Side-chain replacements in a minibinder against an EVE domain protein

The starting design is a 75-residue minibinder that lays two helices against an EVE domain-containing protein from Pseudomonadota, meeting mostly loops.

Target sequence: MRYWLFKSEPDEYSIEDLQQSAQQGTCWFGIRNYQARNFLRDELQQGDQLFFYHSSCKQPAIVGTASIISHSYPDPTAYDPQSSYFDIKSTPEQPRWFATDIQWRSTFHQPVTLAAMKQHPALNGMFLIKKGNRLSIQPVSEAEWRLINALGEAS

Starting design: DISSPEYRAELRAELAFLTRVLVYITNKIDALQEAGDESDESQAALESYIRQHKKWLKIFRRVYRQLQEGIAAAQ

Structure prediction before any mutation:
Amino acid sequence: MRYWLFKSEPDEYSIEDLQQSAQQGTCWFGIRNYQARNFLRDELQQGDQLFFYHSSCKQPAIVGTASIISHSYPDPTAYDPQSSYFDIKSTPEQPRWFATDIQWRSTFHQPVTLAAMKQHPALNGMFLIKKGNRLSIQPVSEAEWRLINALGEAS
Amino acid sequence: DISSPEYRAELRAELAFLTRVLVYITNKIDALQEAGDESDESQAALESYIRQHKKWLKIFRRVYRQLQEGIAAAQ
């Protein structure tokens, strides 16, 4: 079992939106960065868990967790000429972009803000801290997973 | 007249042009992504092509919708 972090702009899709769809899950489509696509296509597996991170907002923070509930599959929005994610070069025979299904697991009692995470040296190795904000799907170590969950459940 | 064969032919020609533009821009984005150059110059170029792609894709989607409406009106 591996751990991940997924970024979402809360104005587009929030942790509350994710929770409202908890029974059926959510198709996580529209990934167009090559490195994030490679994680999704090649490494992410059903049963993995993720932090849900609110980005591009007043207080960027990890706000909860979700489970990966499907295999990765070709992103259907890549083939739709009406989609903002349409990709003229993608074909069903050679898909270029991928999606997966995620399911809400928990909402933290206390959001773990980016600012708070930067104050914990044990988190300095995180892609989120080290590599900047462009990578919307990134791995999380087991130690980082445990620490952040402890922070999110604290009063 | 949105149902006329002449209007639809014009829209198809416009889509063919827009397709060539989108393929060109996508090829530029792919090349920059595959090179993996993290320099400021390469990242700025990548951001510029991504903005251009969004702009041209909006135009493509509008013309595509107009063609579909014309096809439906002609049936």

On binder helix 1, Thr19 and Val23 rest against target Ile88, while Thr26 and Asn27 meet target Lys89. Binder Asp30 forms salt bridges with target Lys89 and Arg96 and hydrogen bonds to target Tyr34, which binder Gln33 also touches. On helix 2, Glu47 pairs with target Arg134, and Leu57, Phe60, Arg61 and Tyr64 line the target loop from Pro81 to Phe86.

Every structure and outcome here comes from computation, with nothing measured. Each design is compared with the baseline, the best design so far.

1. Binder Phe60 lies against target Phe86. What does the replacement F60L do? Prediction: The design ranks far worse, and no reliable binding arrangement emerges. Leucine is still hydrophobic, so the likely loss is the broad aromatic face that meets the target's ring.

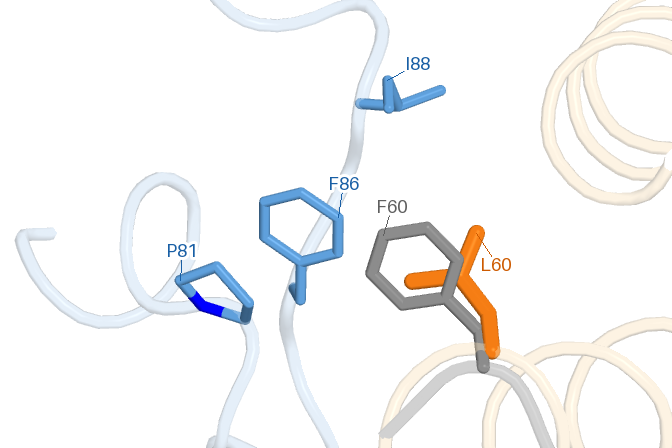
F60L near target Pro81, Phe86 and Ile88, with the old side chain gray, the new one orange and target residues blue. In every panel, a dashed line is a polar contact in that particular model; the text goes by what most predictions agree on, which may be fewer bonds.

2. How does L57N fare, given that binder Leu57 touches target Ser84 and Phe86? Prediction: It is expected to weaken binding greatly, leaving the binder's placement uncertain. A polar amide is probably a poor partner for the phenylalanine ring.

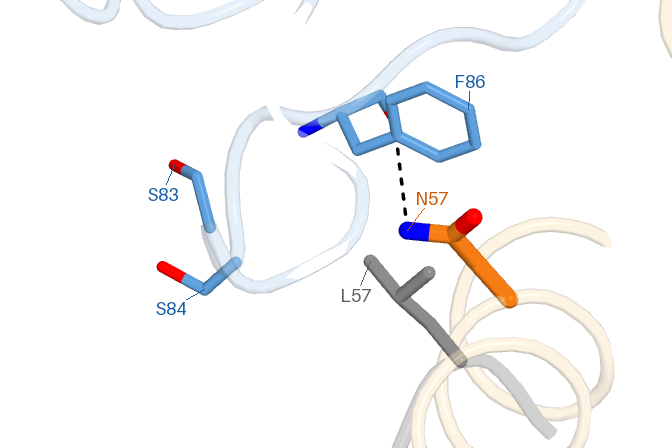
L57N beside target Ser83, Ser84 and Phe86.

3. Binder Arg65 only grazes target Gln82. What follows from R65Y? Prediction: This design ranks far worse and has no dependable docked position. So faint a contact does not explain so large an effect.

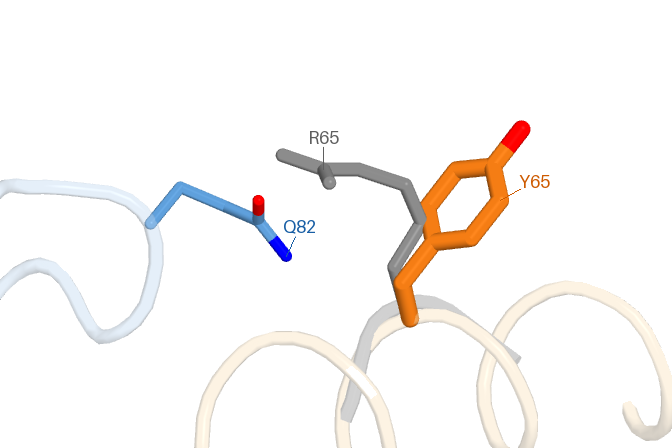
R65Y with target Gln82.

4. What about E10A, on binder helix 1, where the glutamate has no lasting contact with the target? Prediction: The design ranks better and becomes the baseline. Ala10 also stays out of the interface, but binder Leu22 now meets target Ile88. Alanine favors helices, so the benefit may be indirect.

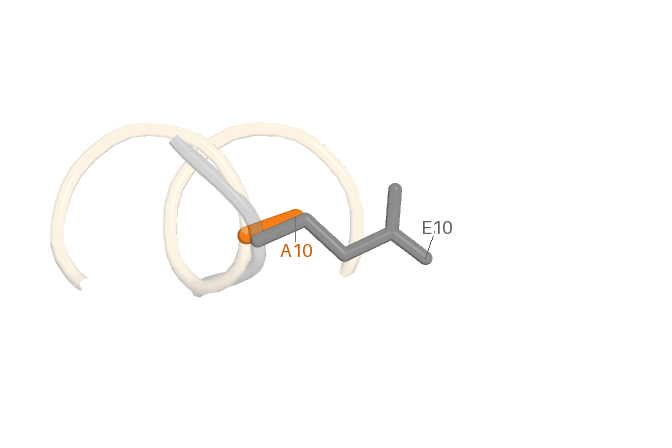
E10A, with no target residue near enough to draw.

5. Binder Val23 sits against target Ile88. What happens when V23L lengthens it? Prediction: The replacement is expected to stabilize the complex and is carried forward. Leu23 touches target Lys89 as well as Ile88. Its extra reach probably lets it cover some of the lysine's hydrocarbon stem.

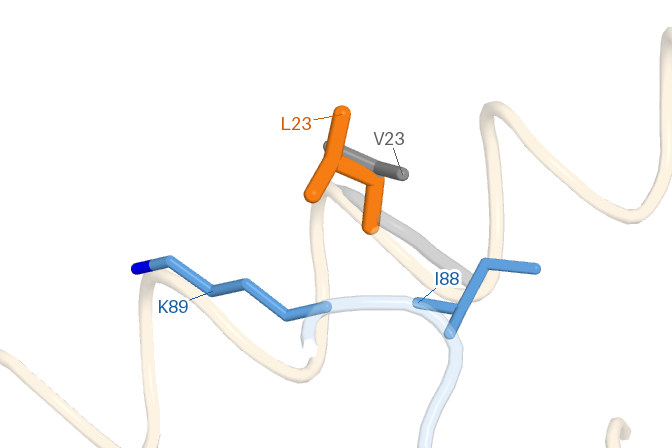
V23L beside target Ile88 and Lys89.

6. Binder Tyr64 rests on target Pro81 and Gln82. How does Y64N compare? Prediction: It ranks worse. Asn64 hardly reaches either residue, although binder Arg61 gains a backbone hydrogen bond with target Gln82 and binder Arg65 also hydrogen bonds to that glutamine. These bonds apparently cannot make up for the ring's packing.

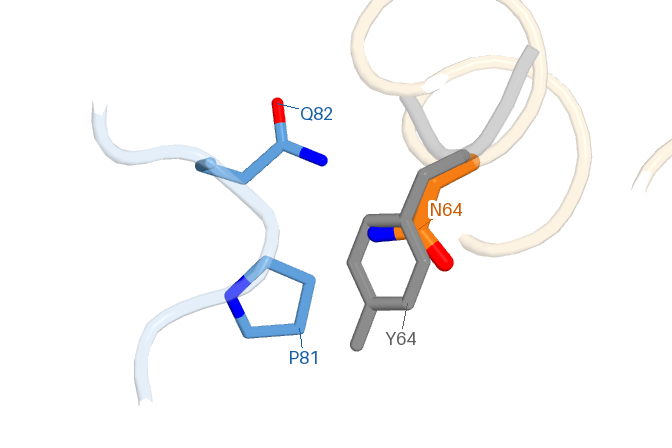
Y64N with target Pro81 and Gln82.

7. Binder Arg61 hydrogen bonds to the backbone of target Gln82 and lies along Gln82, Ser83 and Ser84. What comes of R61H? Prediction: Binding is expected to weaken. His61 bonds to the backbone of target Pro81 and Ser83 and still touches Gln82. A rigid ring may fit this loop less comfortably, even with its hydrogen bonds made.

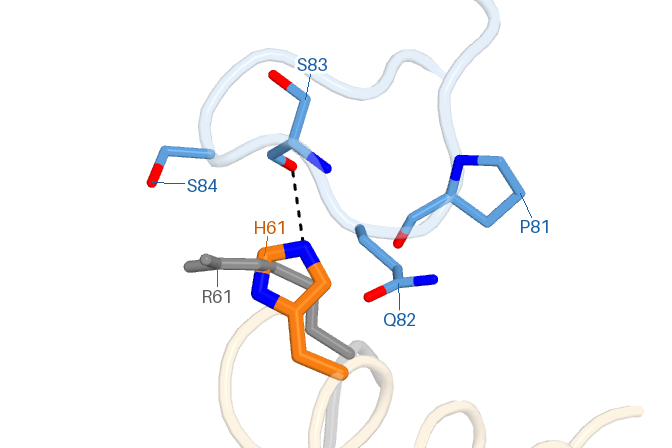
R61H against target Pro81, Gln82, Ser83 and Ser84.

8. What does L23D do where binder Leu23 meets target Ile88 and Lys89? Prediction: It is expected to destabilize the complex severely, and the binder cannot be placed with confidence. Although aspartate could in principle pair with lysine, this spot seems to need a nonpolar surface against the isoleucine.

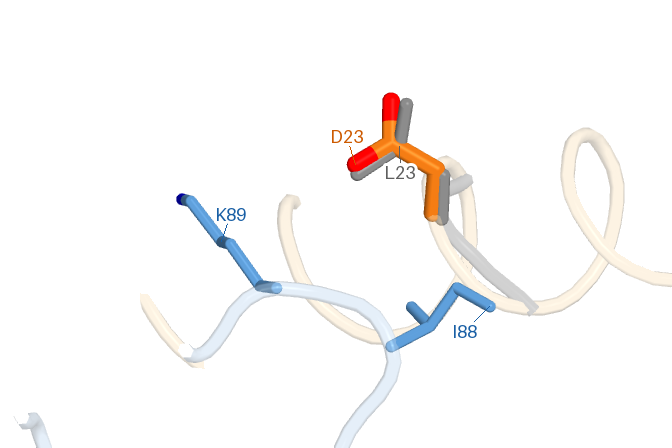
L23D laid onto the baseline's pose, with target Ile88 and Lys89.

9. Binder Glu47 forms a salt bridge with target Arg134. What if E47R reverses the charge? Prediction: The design ranks worse. Arg47 puts a positive charge close to the target's arginine, so repulsion presumably takes the place of attraction.

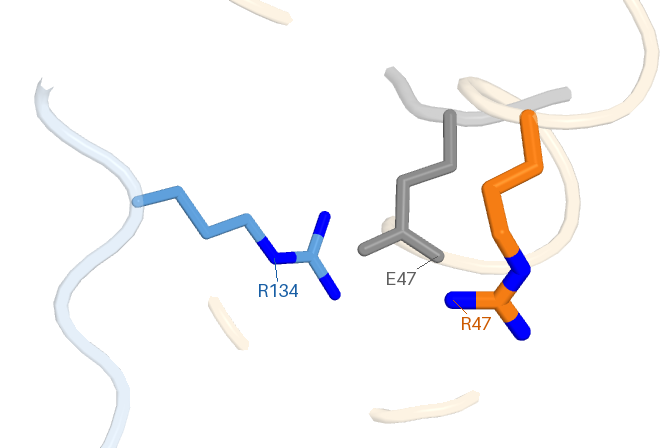
E47R beside target Arg134.

10. Binder His53 just brushes target Phe86. How does H53E turn out? Prediction: It ranks far worse. Glu53 holds no steady contact, binder Leu57 loses target Ser84, and binder Arg61 loses its bond to the backbone of target Gln82. The new charge may shift how helix 2 sits on the loop.

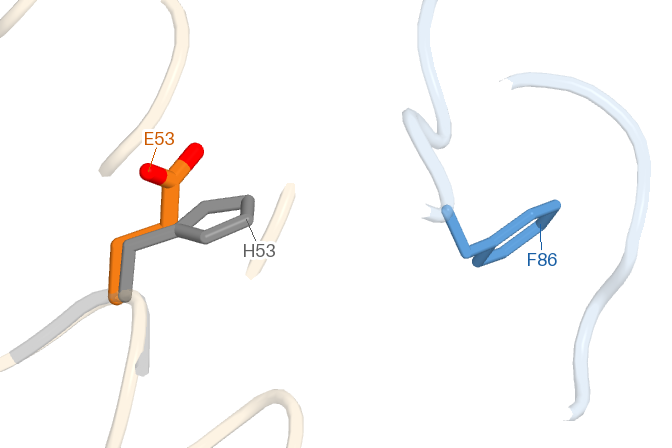
H53E with target Phe86.

11. What happens when R61S shortens binder Arg61, which runs along target Gln82 to Ser84? Prediction: The design ranks about the same, and the baseline keeps arginine. Ser61 gives up that packing but hydrogen bonds to the backbone of target Pro81. A small polar group that engages the backbone appears to be enough, without a positive charge.

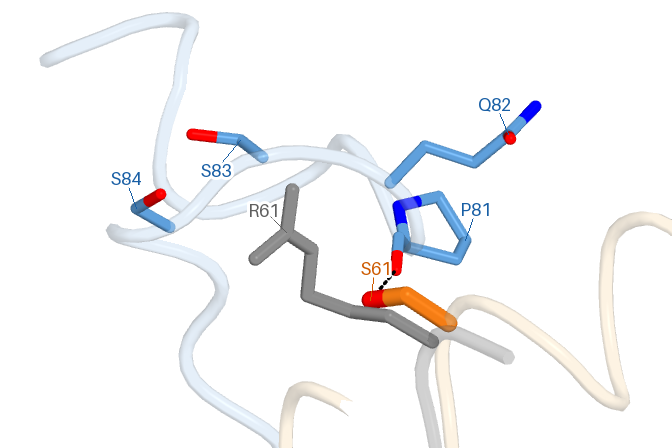
R61S near target Pro81, Gln82, Ser83 and Ser84.

12. What does Y64H do to binder Tyr64's hold on target Pro81 and Gln82? Prediction: Computed binding is essentially unchanged, and tyrosine stays. His64 lies on Pro81 and hydrogen bonds to Gln82, while binder Arg61 gains a backbone hydrogen bond with that glutamine. Unlike asparagine, histidine offers a flat ring, which may be what the proline needs.

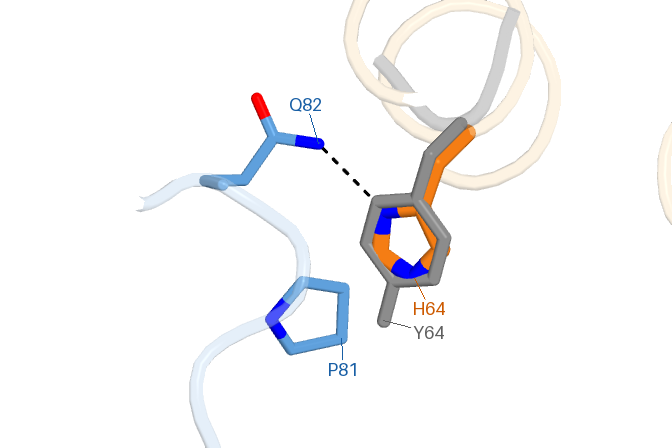
Y64H beside target Pro81 and Gln82.

13. Binder Arg61 both packs along the target loop and bonds to its backbone at Gln82. Where does R61L rank? Prediction: It ranks far worse, with no convincing bound arrangement. Arginine, histidine and serine side chains can all hydrogen bond to the loop, and leucine's inability to do so is a plausible cause.

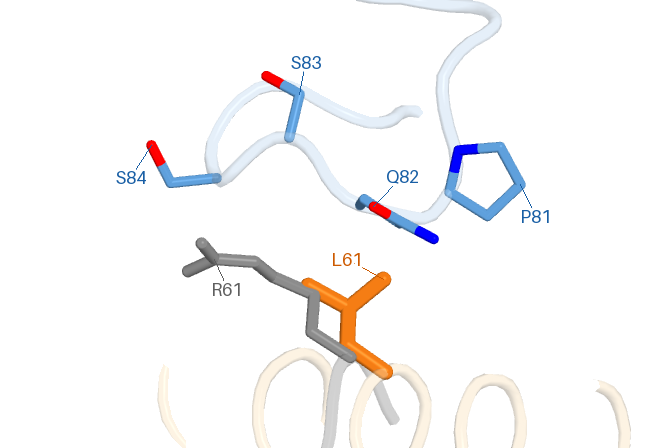
R61L with target Pro81, Gln82, Ser83 and Ser84.

14. Binder Gln33 touches target Tyr34 and hydrogen bonds to its backbone. What is the effect of Q33E? Prediction: The replacement is expected to strengthen binding and joins the baseline. Glu33 loses the hydrogen bond but stays against Tyr34, which binder Ile29 now touches too. Nearby target arginines may favor the negative charge, though Glu33 shows no salt bridge.

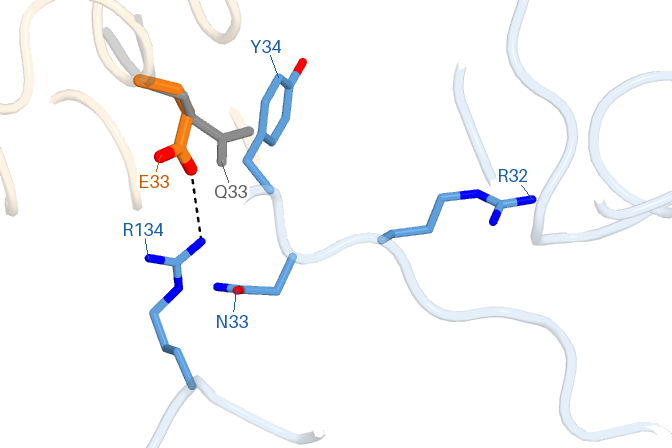
Q33E among target Arg32, Asn33, Tyr34 and Arg134.

15. Binder Leu57 spans target Ser84 and Phe86. How does its isomer do in L57I? Prediction: The design ranks worse. Ile57 keeps Phe86 but loses Ser84. Taken with L57N, this suggests that the position needs both a nonpolar side chain and leucine's shape, which branches farther from the backbone.

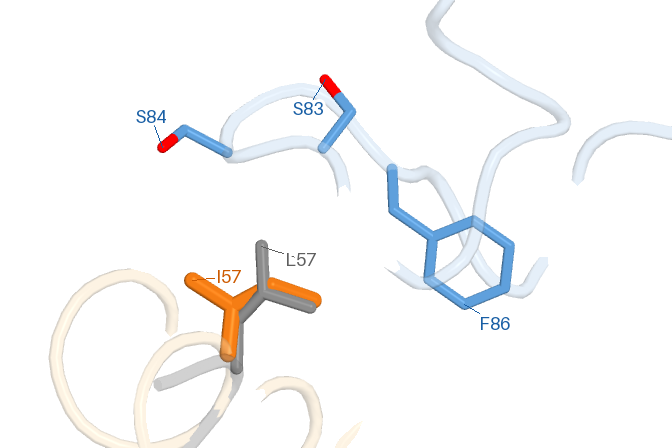
L57I near target Ser83, Ser84 and Phe86.

16. What if Y64M puts methionine where binder Tyr64 covers target Pro81 and Gln82? Prediction: It is expected to destabilize the complex greatly, and no trustworthy placement is found. With histidine tolerated and asparagine disfavored, a flat ring seems to matter more here than hydrophobicity alone.

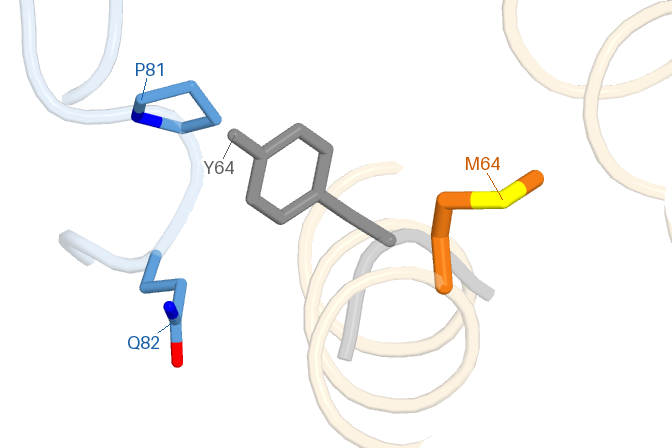
Y64M laid onto the baseline's pose, with target Pro81 and Gln82.

17. Binder Leu46 makes glancing contact with target Arg134. What does L46D bring? Prediction: The design ranks far worse, and its position on the target is unresolved. The contact alone does not account for this. Aspartate is a poor helix former and may disturb the binder's own fold.

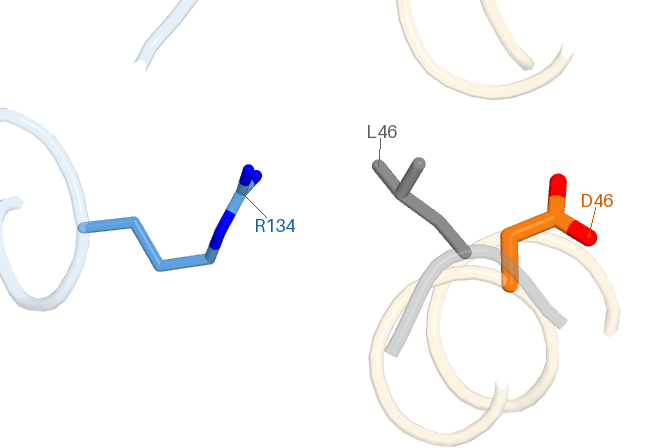
L46D laid onto the baseline's pose, with target Arg134.

18. Binder Glu33 lies against target Tyr34. How does E33M compare? Prediction: Binding is expected to weaken sharply. Met33 still touches Tyr34, so the contacts leave the drop unexplained. The results with glutamine, glutamate and methionine together suggest a preference for a polar, ideally acidic, side chain.

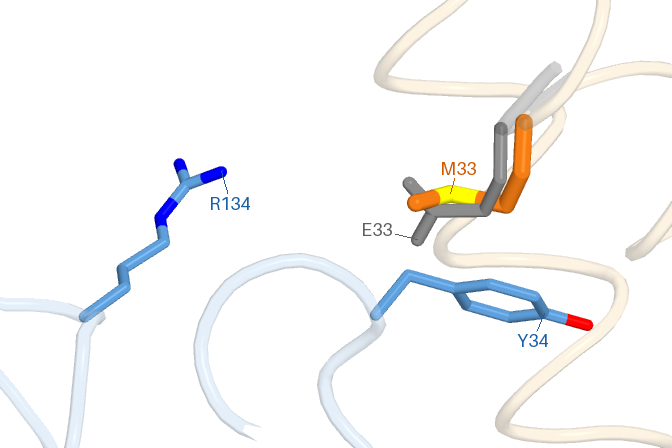
E33M beside target Tyr34 and Arg134.

19. Binder Glu41, on helix 2, has no persistent partner on the target. What results from E41G? Prediction: This design ranks far worse and yields no reliable complex. No lost contact explains it, but glycine's flexibility may loosen the helix.

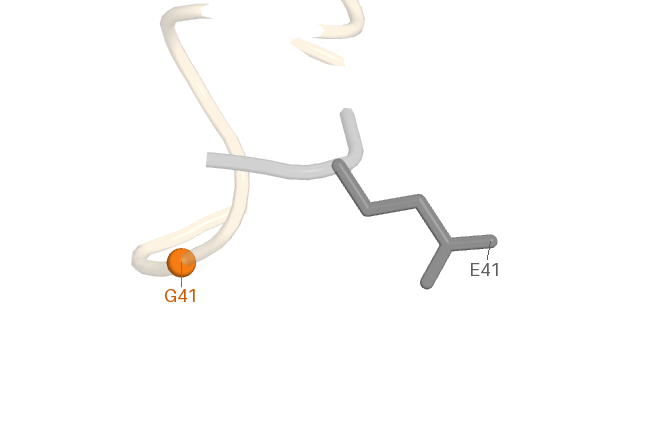
E41G laid onto the baseline's pose, with no target residue near enough to draw.

The best design overall is design 14, which carries E10A, V23L and Q33E. It ranks far better than the start, and its interface is predicted with confidence.

Final design: DISSPEYRAALRAELAFLTRVLLYITNKIDALEEAGDESDESQAALESYIRQHKKWLKIFRRVYRQLQEGIAAAQ

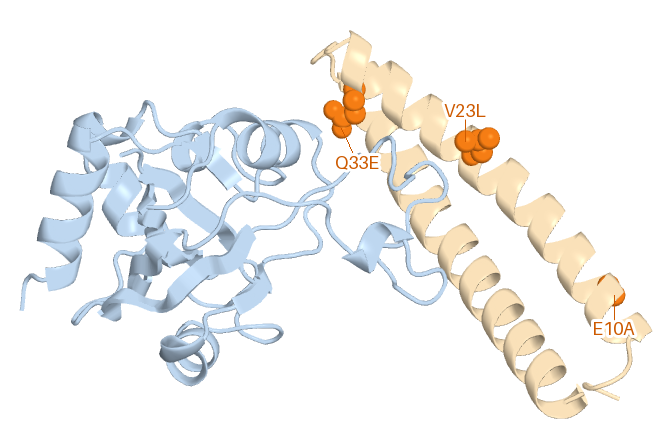
The whole final complex, with the target pale blue, the binder pale orange and the side chains changed by E10A, V23L and Q33E as orange spheres.

What, then, does this target want from a binder? On helix 1, the predictions favor nonpolar cover for target Ile88 and Lys89, with leucine the best residue tried at binder position 23, flanked by Thr19, Leu22 and Thr26. Binder Asn27 and Asp30 supply polar links to target Lys89, and Asp30 also to Arg96 and Tyr34, though neither position is varied. Target Tyr34 is also met by binder Ile29 and position 33, where glutamate is favored.

On binder helix 2, the predictions favor leucine at 57 and phenylalanine at 60 against target Phe86, a hydrogen-bonding arginine or serine at 61, and a tyrosine or histidine ring at 64 against target Pro81. They prefer glutamate to arginine at 47, although its salt bridge is not among the final design's contacts.

They disfavor aspartate at binder position 23, asparagine or isoleucine at 57, leucine at 60 or 61, histidine at 61, asparagine at 64, and methionine at 33 or 64. They also favor keeping binder Glu41, Leu46, His53 and Arg65 over the replacements tried, since a residue that scarcely meets the target can still matter greatly to the predicted complex.